# An antibody Fv against dihydroneopterin aldolase

A phenylalanine on a helix, with lysines and arginines nearby, marked this site on dihydroneopterin aldolase from a Marinimicrobia bacterium. All structures and binding outcomes here were predicted by a model, and none was measured in an assay.

Target sequence: MHKYKIKDLKFHGYHGLYEEEKENGQNFFITISYEVKNSNDIKDEIHDVIDYSMIIKHTKFIFKSKRYVLMENLCKDIYDYLTSRFPVINLSIEIKKINPTLNDEVEYISTLYNG

Starting Fv: VH: QVQLPESGPRLVKPSETLSLTCSVSGESISNDEAQWTWIRQHPGKGLEWIGNILDGLPTEYSPSLKTRLTISIDTSKNQFYLRLNSATAADTAVYYCARLSVMRRGKVPLGMALDVWGQGTTVTVSS VL: DIVMTQSPLSLPVTPGEPASISCRSSQSLVDSDGQLYLDWYLQKPGQSPQLLIYLASKRFSGVPDRFSGSGSGTYFTLKISRVEAEDVGVYYCMQNLKLPFTFGQGTKVEIK

Modelled complex:
């Protein structure tokens, strides 16, 4: 079974608990990992796989449609949208912030949701 | 300025397909901060949401209409469409297309609302 | 489906006086972001609906400040502080928290 990963999809947004995050914004990096139902039937044709651009488009839509205070909710909403629209299994959504407001001693903080 | 004129036949016979077109002018239908929406208003009654479409992806449909309903989009024509199969008298209504847009305060997205509506087109389903 | 119930269904008004319309939802319209997913629309005679208020209390661009919205959980109010003749029409609340999006029955506002 093939496993797919879209690593560190970069979006600018205003998500987060703190007022500085709401006012100034920051870059977020989203990693999406998944497998495709019945992927063992792949013939060398483009329609036999999920078009990654459609996954990215849906993810961008959720990311941009409103502000989330908690990354857990953004992760879950992306997860729910993708599972309802694509034949994916073992889906995992990770959202990473590289310059967290409260702790300059870490390289990044991330939230992961996998169902 | 964004405008959403609806067009299509105003009279549809029972059991036939109701088909409407919404032409988007003043912006690209590929706007990634919008969904395109069909809503109808029955005679002397309120508004009913029919469905939303996001470019290139399956739409969200009202559960009550889903088995008869297709909403589609043609980005090269800047148009989106409504097809409602097996029309009955209960489908007589004014049909609106509308834009479901991201609302903002400054740069911050707050949520979505129906900020642009077409003028509406009346469709009558009658013998 | 979330059922939206408006009151009153008909509201005769005198110009210059305040007016108030209520909307009740069968489920809470609060999302995890703390916002209330309730919009108000006005359909003036012979026109398409137009957005007045989104997220229960936020006025859409160009909407006069005599219109205000408020609410909590399942109960919402649209107020007009001083009714003008141009405010006549049918007012609808709509929830957009959960699909299918649903509207109230409408409140017809007309001059006495």
């Amino acid at each position: 079974m093939h496993k797919y990963k879209i690593k560190d999809l970069k979006f600018h947004g205003y998500h987060g608990l703190y007022e500085e995050e709401k006012e100034n914004g920051q870059n977020f990096f989203i990693t999406i990992s998944y497998e495709v139902k019945n992927s063992n039937d792949i013939k060398d044709e483009i329609h036999d796989v999920i078009d990654y651009s459609m996954i990215i488009k849906h993810t961008k839509f959720i990311f941009k449609s409103k502000r989330y205070v908690l990354m857990e909710n953004l992760c879950k909403d992306i997860y729910d949208y993708l599972t309802s629209r694509f034949p994916v299994i073992n889906l995992s959504i990770e959202i990473k912030k590289i310059n967290p407001t409260l702790n300059d001693e870490v390289e990044y903080i991330s939230t992961l949701y996998n169902g | 300025q964004v405008q959403l004129p609806e067009s299509g036949p105003r009279l549809v016979k029972p059991s036939e397909t109701l088909s409407l077109t919404c032409s988007v002018s003043g912006e690209s239908i590929s706007n990634d901060e919008a969904q395109w929406t069909w809503i109808r208003q029955h005679p002397g009654k309120g508004l009913e949401w029919i469905g939303n479409i996001l470019d290139g992806l399956p739409t969200e449909y009202s559960p009550s209409l889903k088995t008869r309903l297709t909403i589609s989009i043609d980005t090269s024509k800047n148009q989106f469409y409504l097809r409602l199969n097996s029309a009955t008298a209960a489908d007589t209504a004014v049909y609106y297309c509308a834009r479901l847009s991201v609302m903002r305060r400054g740069k911050v997205p707050l949520g979505m609302a129906l900020d642009v509506w077409g003028q509406g087109t009346t469709v009558t389903v009658s013998s | 489906d979330i059922v939206m119930t408006q009151s009153p269904l008909s509201l005769p008004v005198t110009p210059g006086e305040p007016a108030s319309i209520s909307c009740r939802s069968s489920q809470s319209l609060v999302d995890s972001d703390g916002q209330l997913y309730l919009d108000w629309y006005l359909q003036k005679p012979g026109q398409s609906p137009q957005l007045l208020i989104y997220l229960a209390s936020k006025r859409f661009s160009g909407v006069p400040d005599r219109f205000s919205g408020s609410g909590s959980g399942t109960y919402f109010t649209l107020k007009i502080s001083r009714v003008e003749a141009e405010d006549v029409g049918v007012y609808y609340c709509m929830q957009n928290l959960k699909l299918p999006f649903t509207f109230g029955q409408g409140t017809k506002v007309e001059i006495k």

Numbering is sequential along each chain. Binder residues are labelled VH or VL, and unlabelled residues belong to the target. Each design was compared with the working design, the best one up to that point.

## Around Phe61 and Arg85

Here is what VH Q35L+G56P+P58G did to the starting binder: it raised predicted affinity. In CDR-H1, VH Leu35 lay against Phe61 as the glutamine had, now with a wholly nonpolar side chain. In CDR-H2, VH Pro56 made no lasting contact, and VH Gly58 only grazed the target. Nearby, VH Asp55 gained packing and a hydrogen bond with His58, while VH Leu57 lost its contact with that ring. The loop may have been reshaped, but no single mutation could take the credit. All three entered the working design.

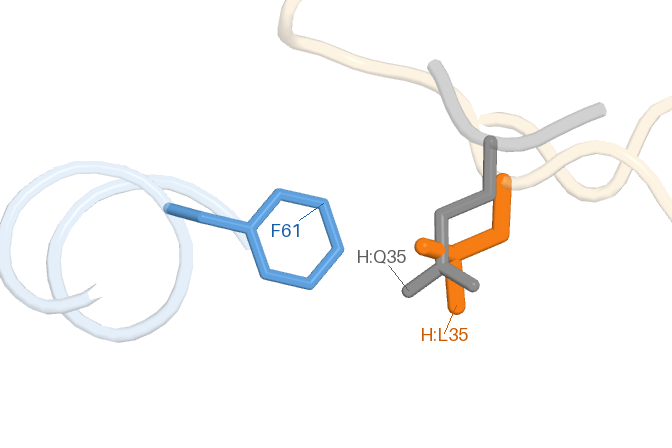
VH Q35L beside Phe61, with the old side chain gray, the new one orange and the target blue. The close-ups each come from a single predicted structure, whose polar contacts are dashed; the text counts only contacts that most of the models share.

In the VH E60D variant, predicted binding was about as strong as in the working design. The shorter CDR-H2 acid still formed a salt bridge with Arg85, suggesting that either length could serve. VH Asp55 lost its Lys57 salt bridge and His58 packing at no evident cost. VH Glu60 stayed.

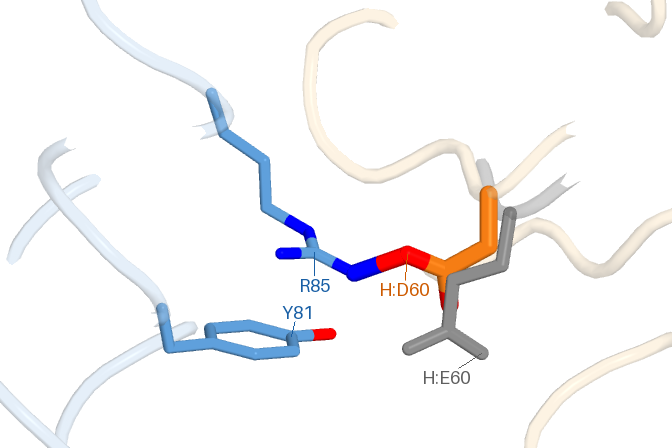
VH E60D with target Tyr81 and Arg85.

The model said VH M112L left the interface about as strong as before. In CDR-H3, leucine kept the methionine's contact with Phe61 and added Ser65, while VH Asp55 stopped packing against His58. Either hydrophobic side chain appeared to suit the phenyl ring, and methionine was retained.

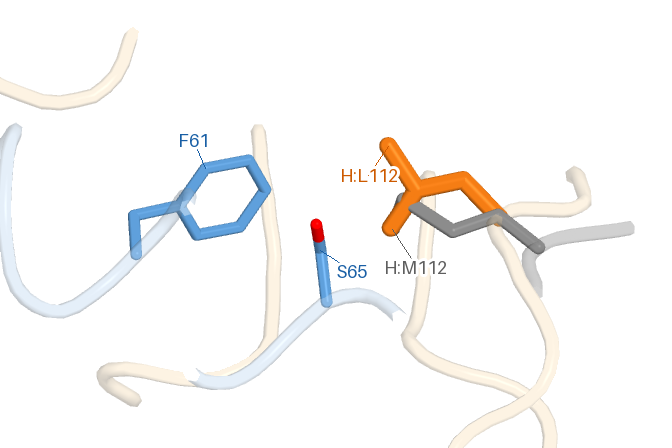
VH M112L with target Phe61 and Ser65.

The thing to know about VH L35M was that it left predicted binding essentially unchanged. Methionine rested on Phe61 just as leucine had, so the longer, more flexible chain offered nothing obvious. VH Leu35 remained.

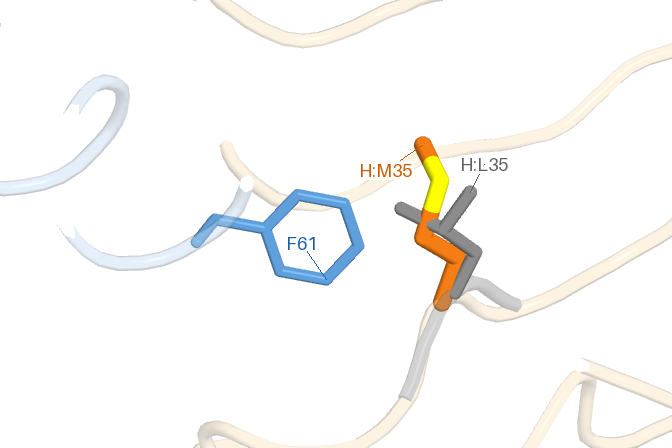
VH L35M with target Phe61.

## CDR-L1

VL D33R seemed to diminish predicted affinity sharply and was rejected. In the working design, the aspartate only skirted Lys66, Arg67 and Val69. With arginine, the model could not settle on a reliable pose, so no new contacts could be read. Repulsion from Lys66 and Arg67 was a plausible cause, inferred from charge alone.

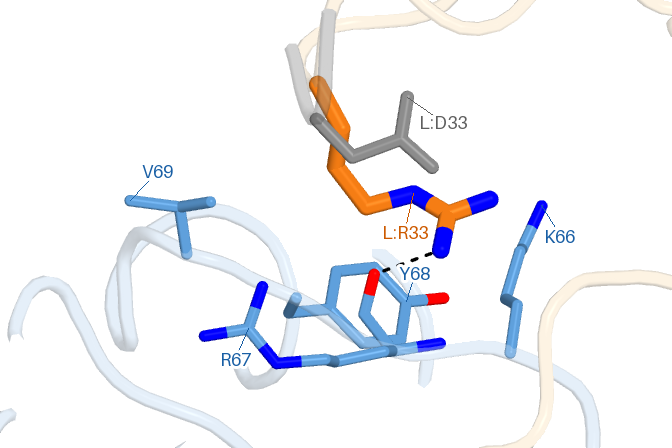
VL D33R with target Lys66, Arg67, Tyr68 and Val69.

VL S32H kept predicted affinity about where it was. The serine's hydrogen bond to Asn73 gave way to histidine packing against the same residue, apparently an even trade. Serine stayed.

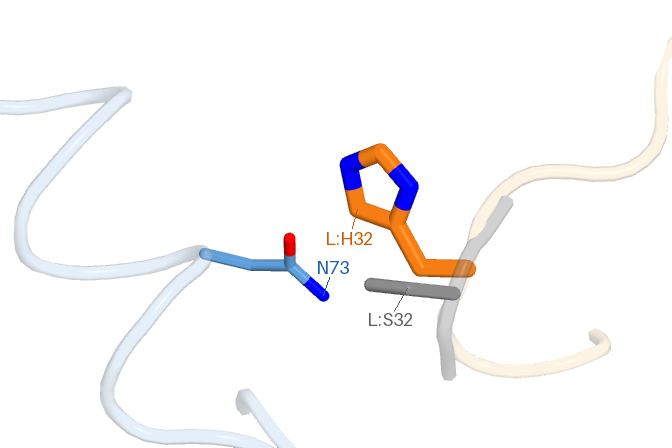
VL S32H with target Asn73.

## The VH loops along the target helices

In the VH R105Y variant, modelled binding roughly matched the working design. The CDR-H3 arginine had sat near Lys22, another positive charge, whereas tyrosine found no stable partner. Removing the apparent repulsion brought no gain, and the mutation was set aside.

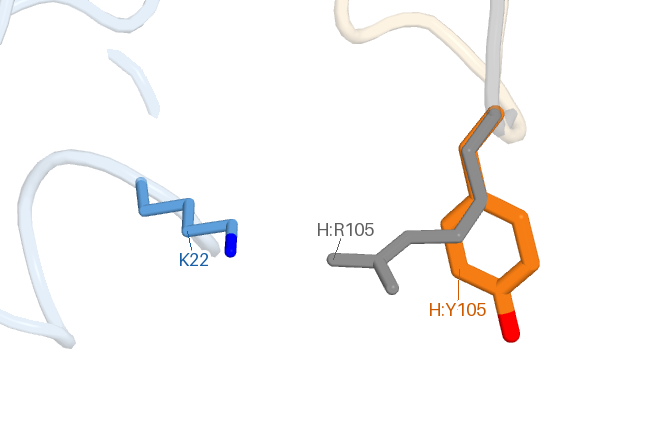
VH R105Y with target Lys22.

The model said VH L54V weakened the interface. This CDR-H2 leucine had pressed against Phe61, but valine lost that contact and merely brushed Lys57, His58 and Tyr81. Neighbouring VH Asp55 also lost its packing and salt bridge with Lys57. Valine, one carbon smaller, probably could not reach the ring, and leucine was kept.

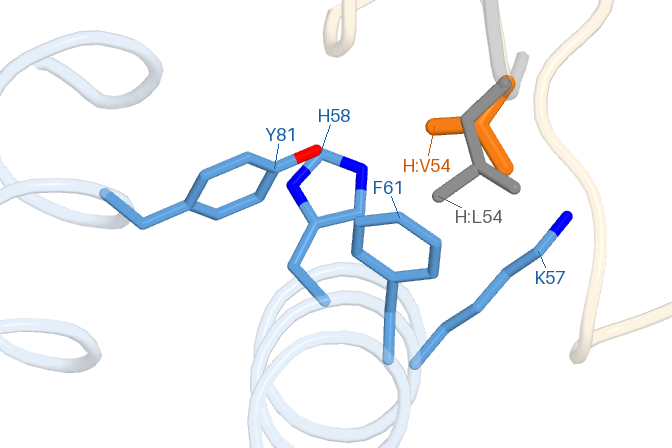
VH L54V with target Lys57, His58, Phe61 and Tyr81.

The point to note about VH K107G was that it made little difference to predicted binding. The CDR-H3 lysine had lain against Tyr14, which glycine hardly reached, so that packing appeared dispensable. The working design kept lysine.

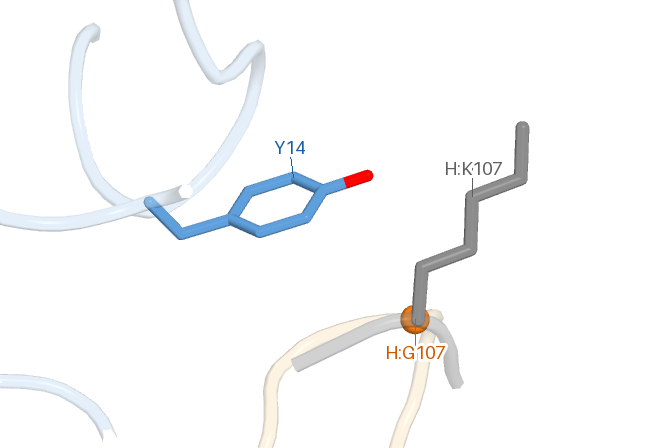
VH K107G with target Tyr14.

VH L57Y seemed to enhance predicted affinity and joined the working design. Leucine and tyrosine both nestled against Met54 and Phe86, so the contact partners did not explain the gain. A broad aromatic ring may have covered this hydrophobic patch more fully.

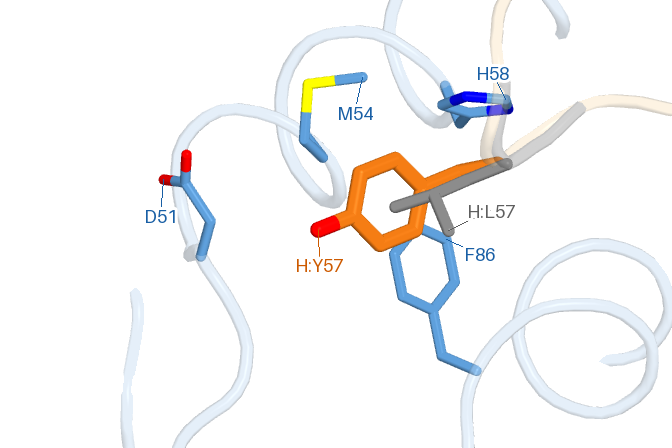
VH L57Y with target Asp51, Met54, His58 and Phe86.

Here is what VH L35T did: it left computed affinity about level. Threonine maintained the contact with Phe61, and VL Tyr37 gained a hydrogen bond to Lys66. The position apparently tolerated a smaller, partly polar side chain, but leucine was carried forward.

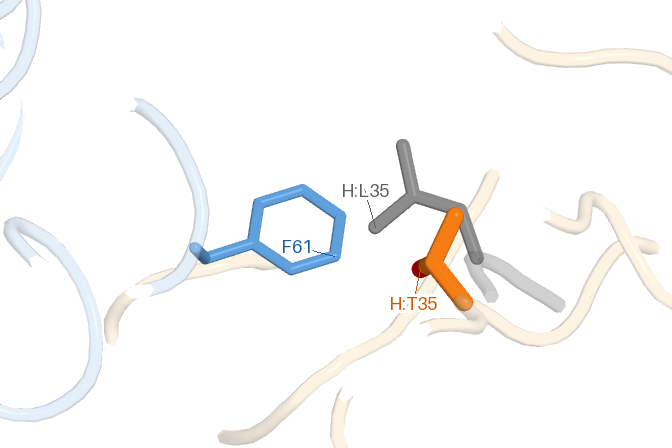
VH L35T with target Phe61.

## CDR-H3 and the stretch from Lys64 to Arg67

In the VH L110Y variant, predicted binding was stronger than in the working design. Leucine had only grazed Lys66, whereas tyrosine formed a hydrogen bond with Lys22. New packing also appeared between VH Tyr57 and His58, VH Pro109 and Ser65, and VL Ser32 and Asn73. Tyrosine's reach and polar tip probably suited this lysine-rich surface, and the mutation was adopted.

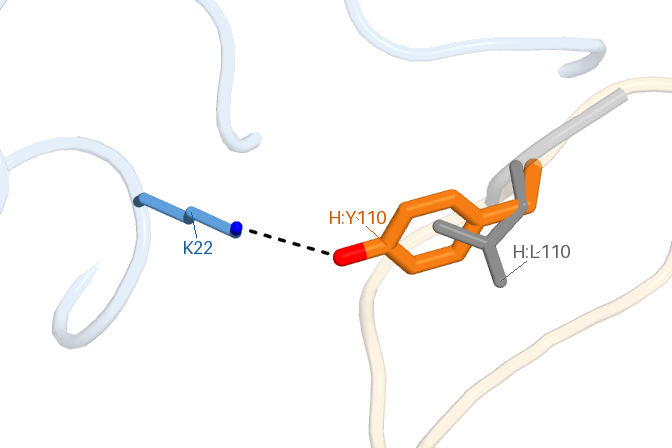
VH L110Y with target Lys22.

The model said VH P109G greatly weakened the interface. Proline had fitted against Lys64, Ser65 and Lys66 while sharing a main-chain hydrogen bond with Arg67. Glycine kept only faint contact with Lys66 and Arg67. The hydrogen bond from VH Tyr110 to Lys22 disappeared too, as did the packing of VH Tyr57 with His58 and VL Ser32 with Asn73. A new salt bridge from VH Asp32 to Lys60 did not compensate. Proline, which likely supplied both contact surface and loop rigidity, was retained.

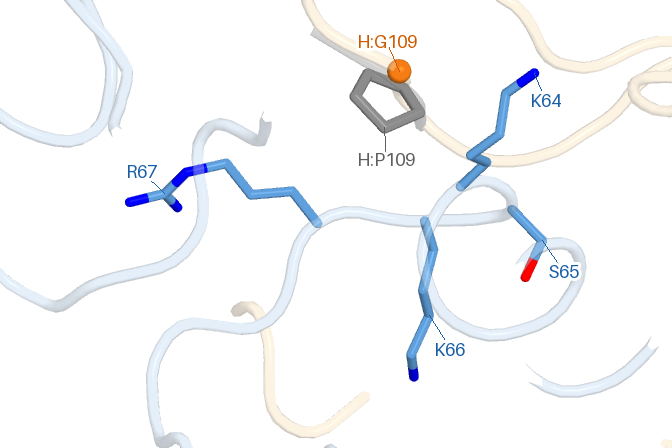
VH P109G with target Lys64, Ser65, Lys66 and Arg67.

The thing to know about VH E60D+L100N+Y110P was that it severely weakened the predicted interaction. VH Asp60 still paired with Arg85, and VH position 100 had no persistent target contact before or after. VH Pro110 leaned on Lys66, giving up the hydrogen bond to Lys22. VH Ser30 and VH Asp32 gained contacts, but VH Asp55 lost its Lys57 salt bridge, VH Tyr57 left His58, and VH Val108 left Tyr14. Since VH E60D alone had been neutral earlier, suspicion fell on the two CDR-H3 mutations, whose effects could not be separated. None was kept.

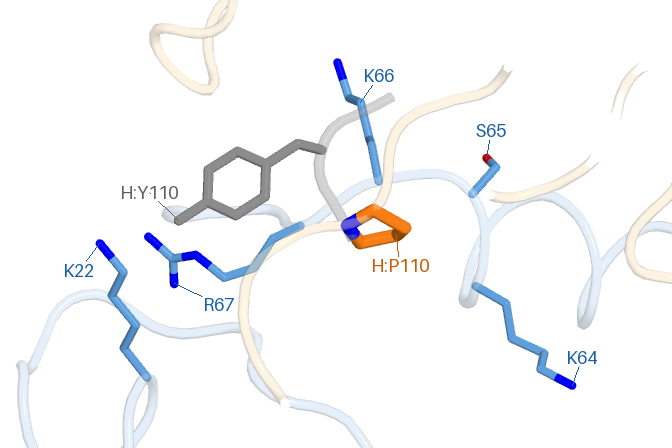
VH Y110P with target Lys22 and Lys64 through Arg67.

## CDR-H2, CDR-L1 and CDR-H1

VH D55N + VH Y57E + VL D33E seemed to reduce predicted affinity by a wide margin. VH Asn55 still touched Met54 but lacked the aspartate's salt bridge to Lys57 and hydrogen bond to His58. VH Glu57 also kept Met54 while losing His58 and Phe86. VL Glu33 reached further than aspartate, meeting Tyr68 and hydrogen bonding to the Val69 backbone. Elsewhere, VL Tyr37 gained a hydrogen bond to Lys66, while VH Leu54 parted from Lys57 and VH Tyr110 from Lys22. Losing an ion pair and putting a charge on a hydrophobic patch were plausible causes, though neither was isolated. The design was discarded.

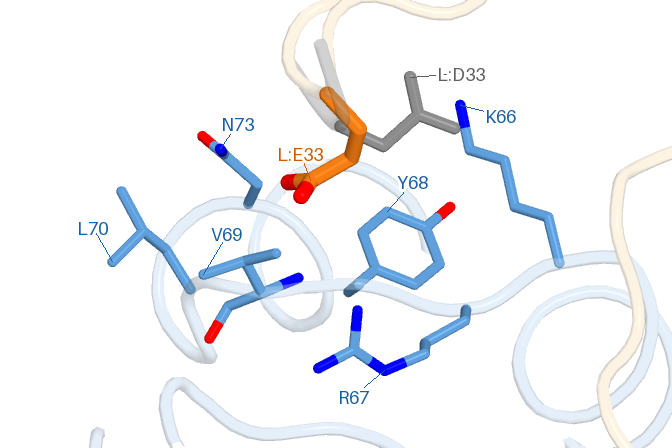
VL D33E with target Lys66 through Leu70, and Asn73.

VH S30N left predicted affinity much the same. Neither serine nor asparagine engaged the target consistently from this CDR-H1 position, and serine stayed.

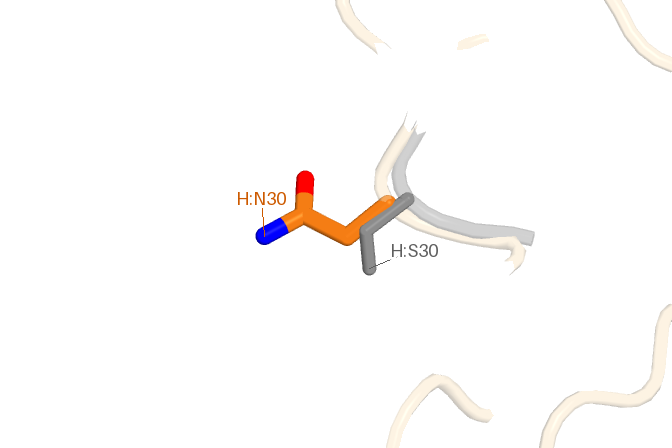
VH S30N, with no target residue near enough to be drawn.

## The whole interface

The best design carried VH Q35L+G56P+L57Y+P58G+L110Y. Its predicted binding was far better than that of the starting Fv, with moderate confidence in the modelled interface.

Final Fv: VH: QVQLPESGPRLVKPSETLSLTCSVSGESISNDEALWTWIRQHPGKGLEWIGNILDPYGTEYSPSLKTRLTISIDTSKNQFYLRLNSATAADTAVYYCARLSVMRRGKVPYGMALDVWGQGTTVTVSS VL: DIVMTQSPLSLPVTPGEPASISCRSSQSLVDSDGQLYLDWYLQKPGQSPQLLIYLASKRFSGVPDRFSGSGSGTYFTLKISRVEAEDVGVYYCMQNLKLPFTFGQGTKVEIK

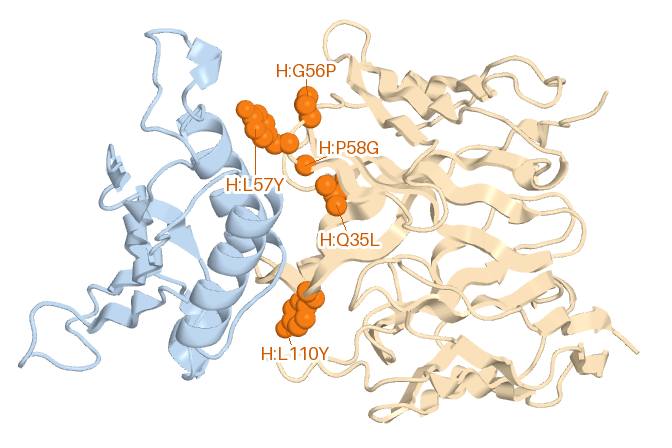
The final complex, with the target pale blue, the binder pale orange and side chains that differ from the start as orange spheres.

The predictions favored hydrophobic cover for Phe61 and its neighbours. VH position 54 preferred leucine to valine, and VH position 57 did best with tyrosine against Met54, His58 and Phe86. Other positions facing Phe61 were more forgiving: VH 35 accepted leucine, methionine or threonine, and VH 112 accepted methionine or leucine. In CDR-H3, the favored pair was VH Pro109, lying along Lys64 to Arg67, and VH Tyr110, reaching Lys22.

Acids met the surrounding positive charges, with VH Asp32 and VH Glu33 at Lys64, VH Asp55 at Lys57, either acid at VH 60 for Arg85, and VL Asp31 at Lys66. None of these charges was removed on its own, so their individual value remained uncertain. The predictions argued against arginine at VL 33, valine at VH 54 and glycine at VH 109. They also disfavored the combinations that replaced VH Leu100 and VH Tyr110, or VH Asp55 and VH Tyr57, even though new contacts formed elsewhere.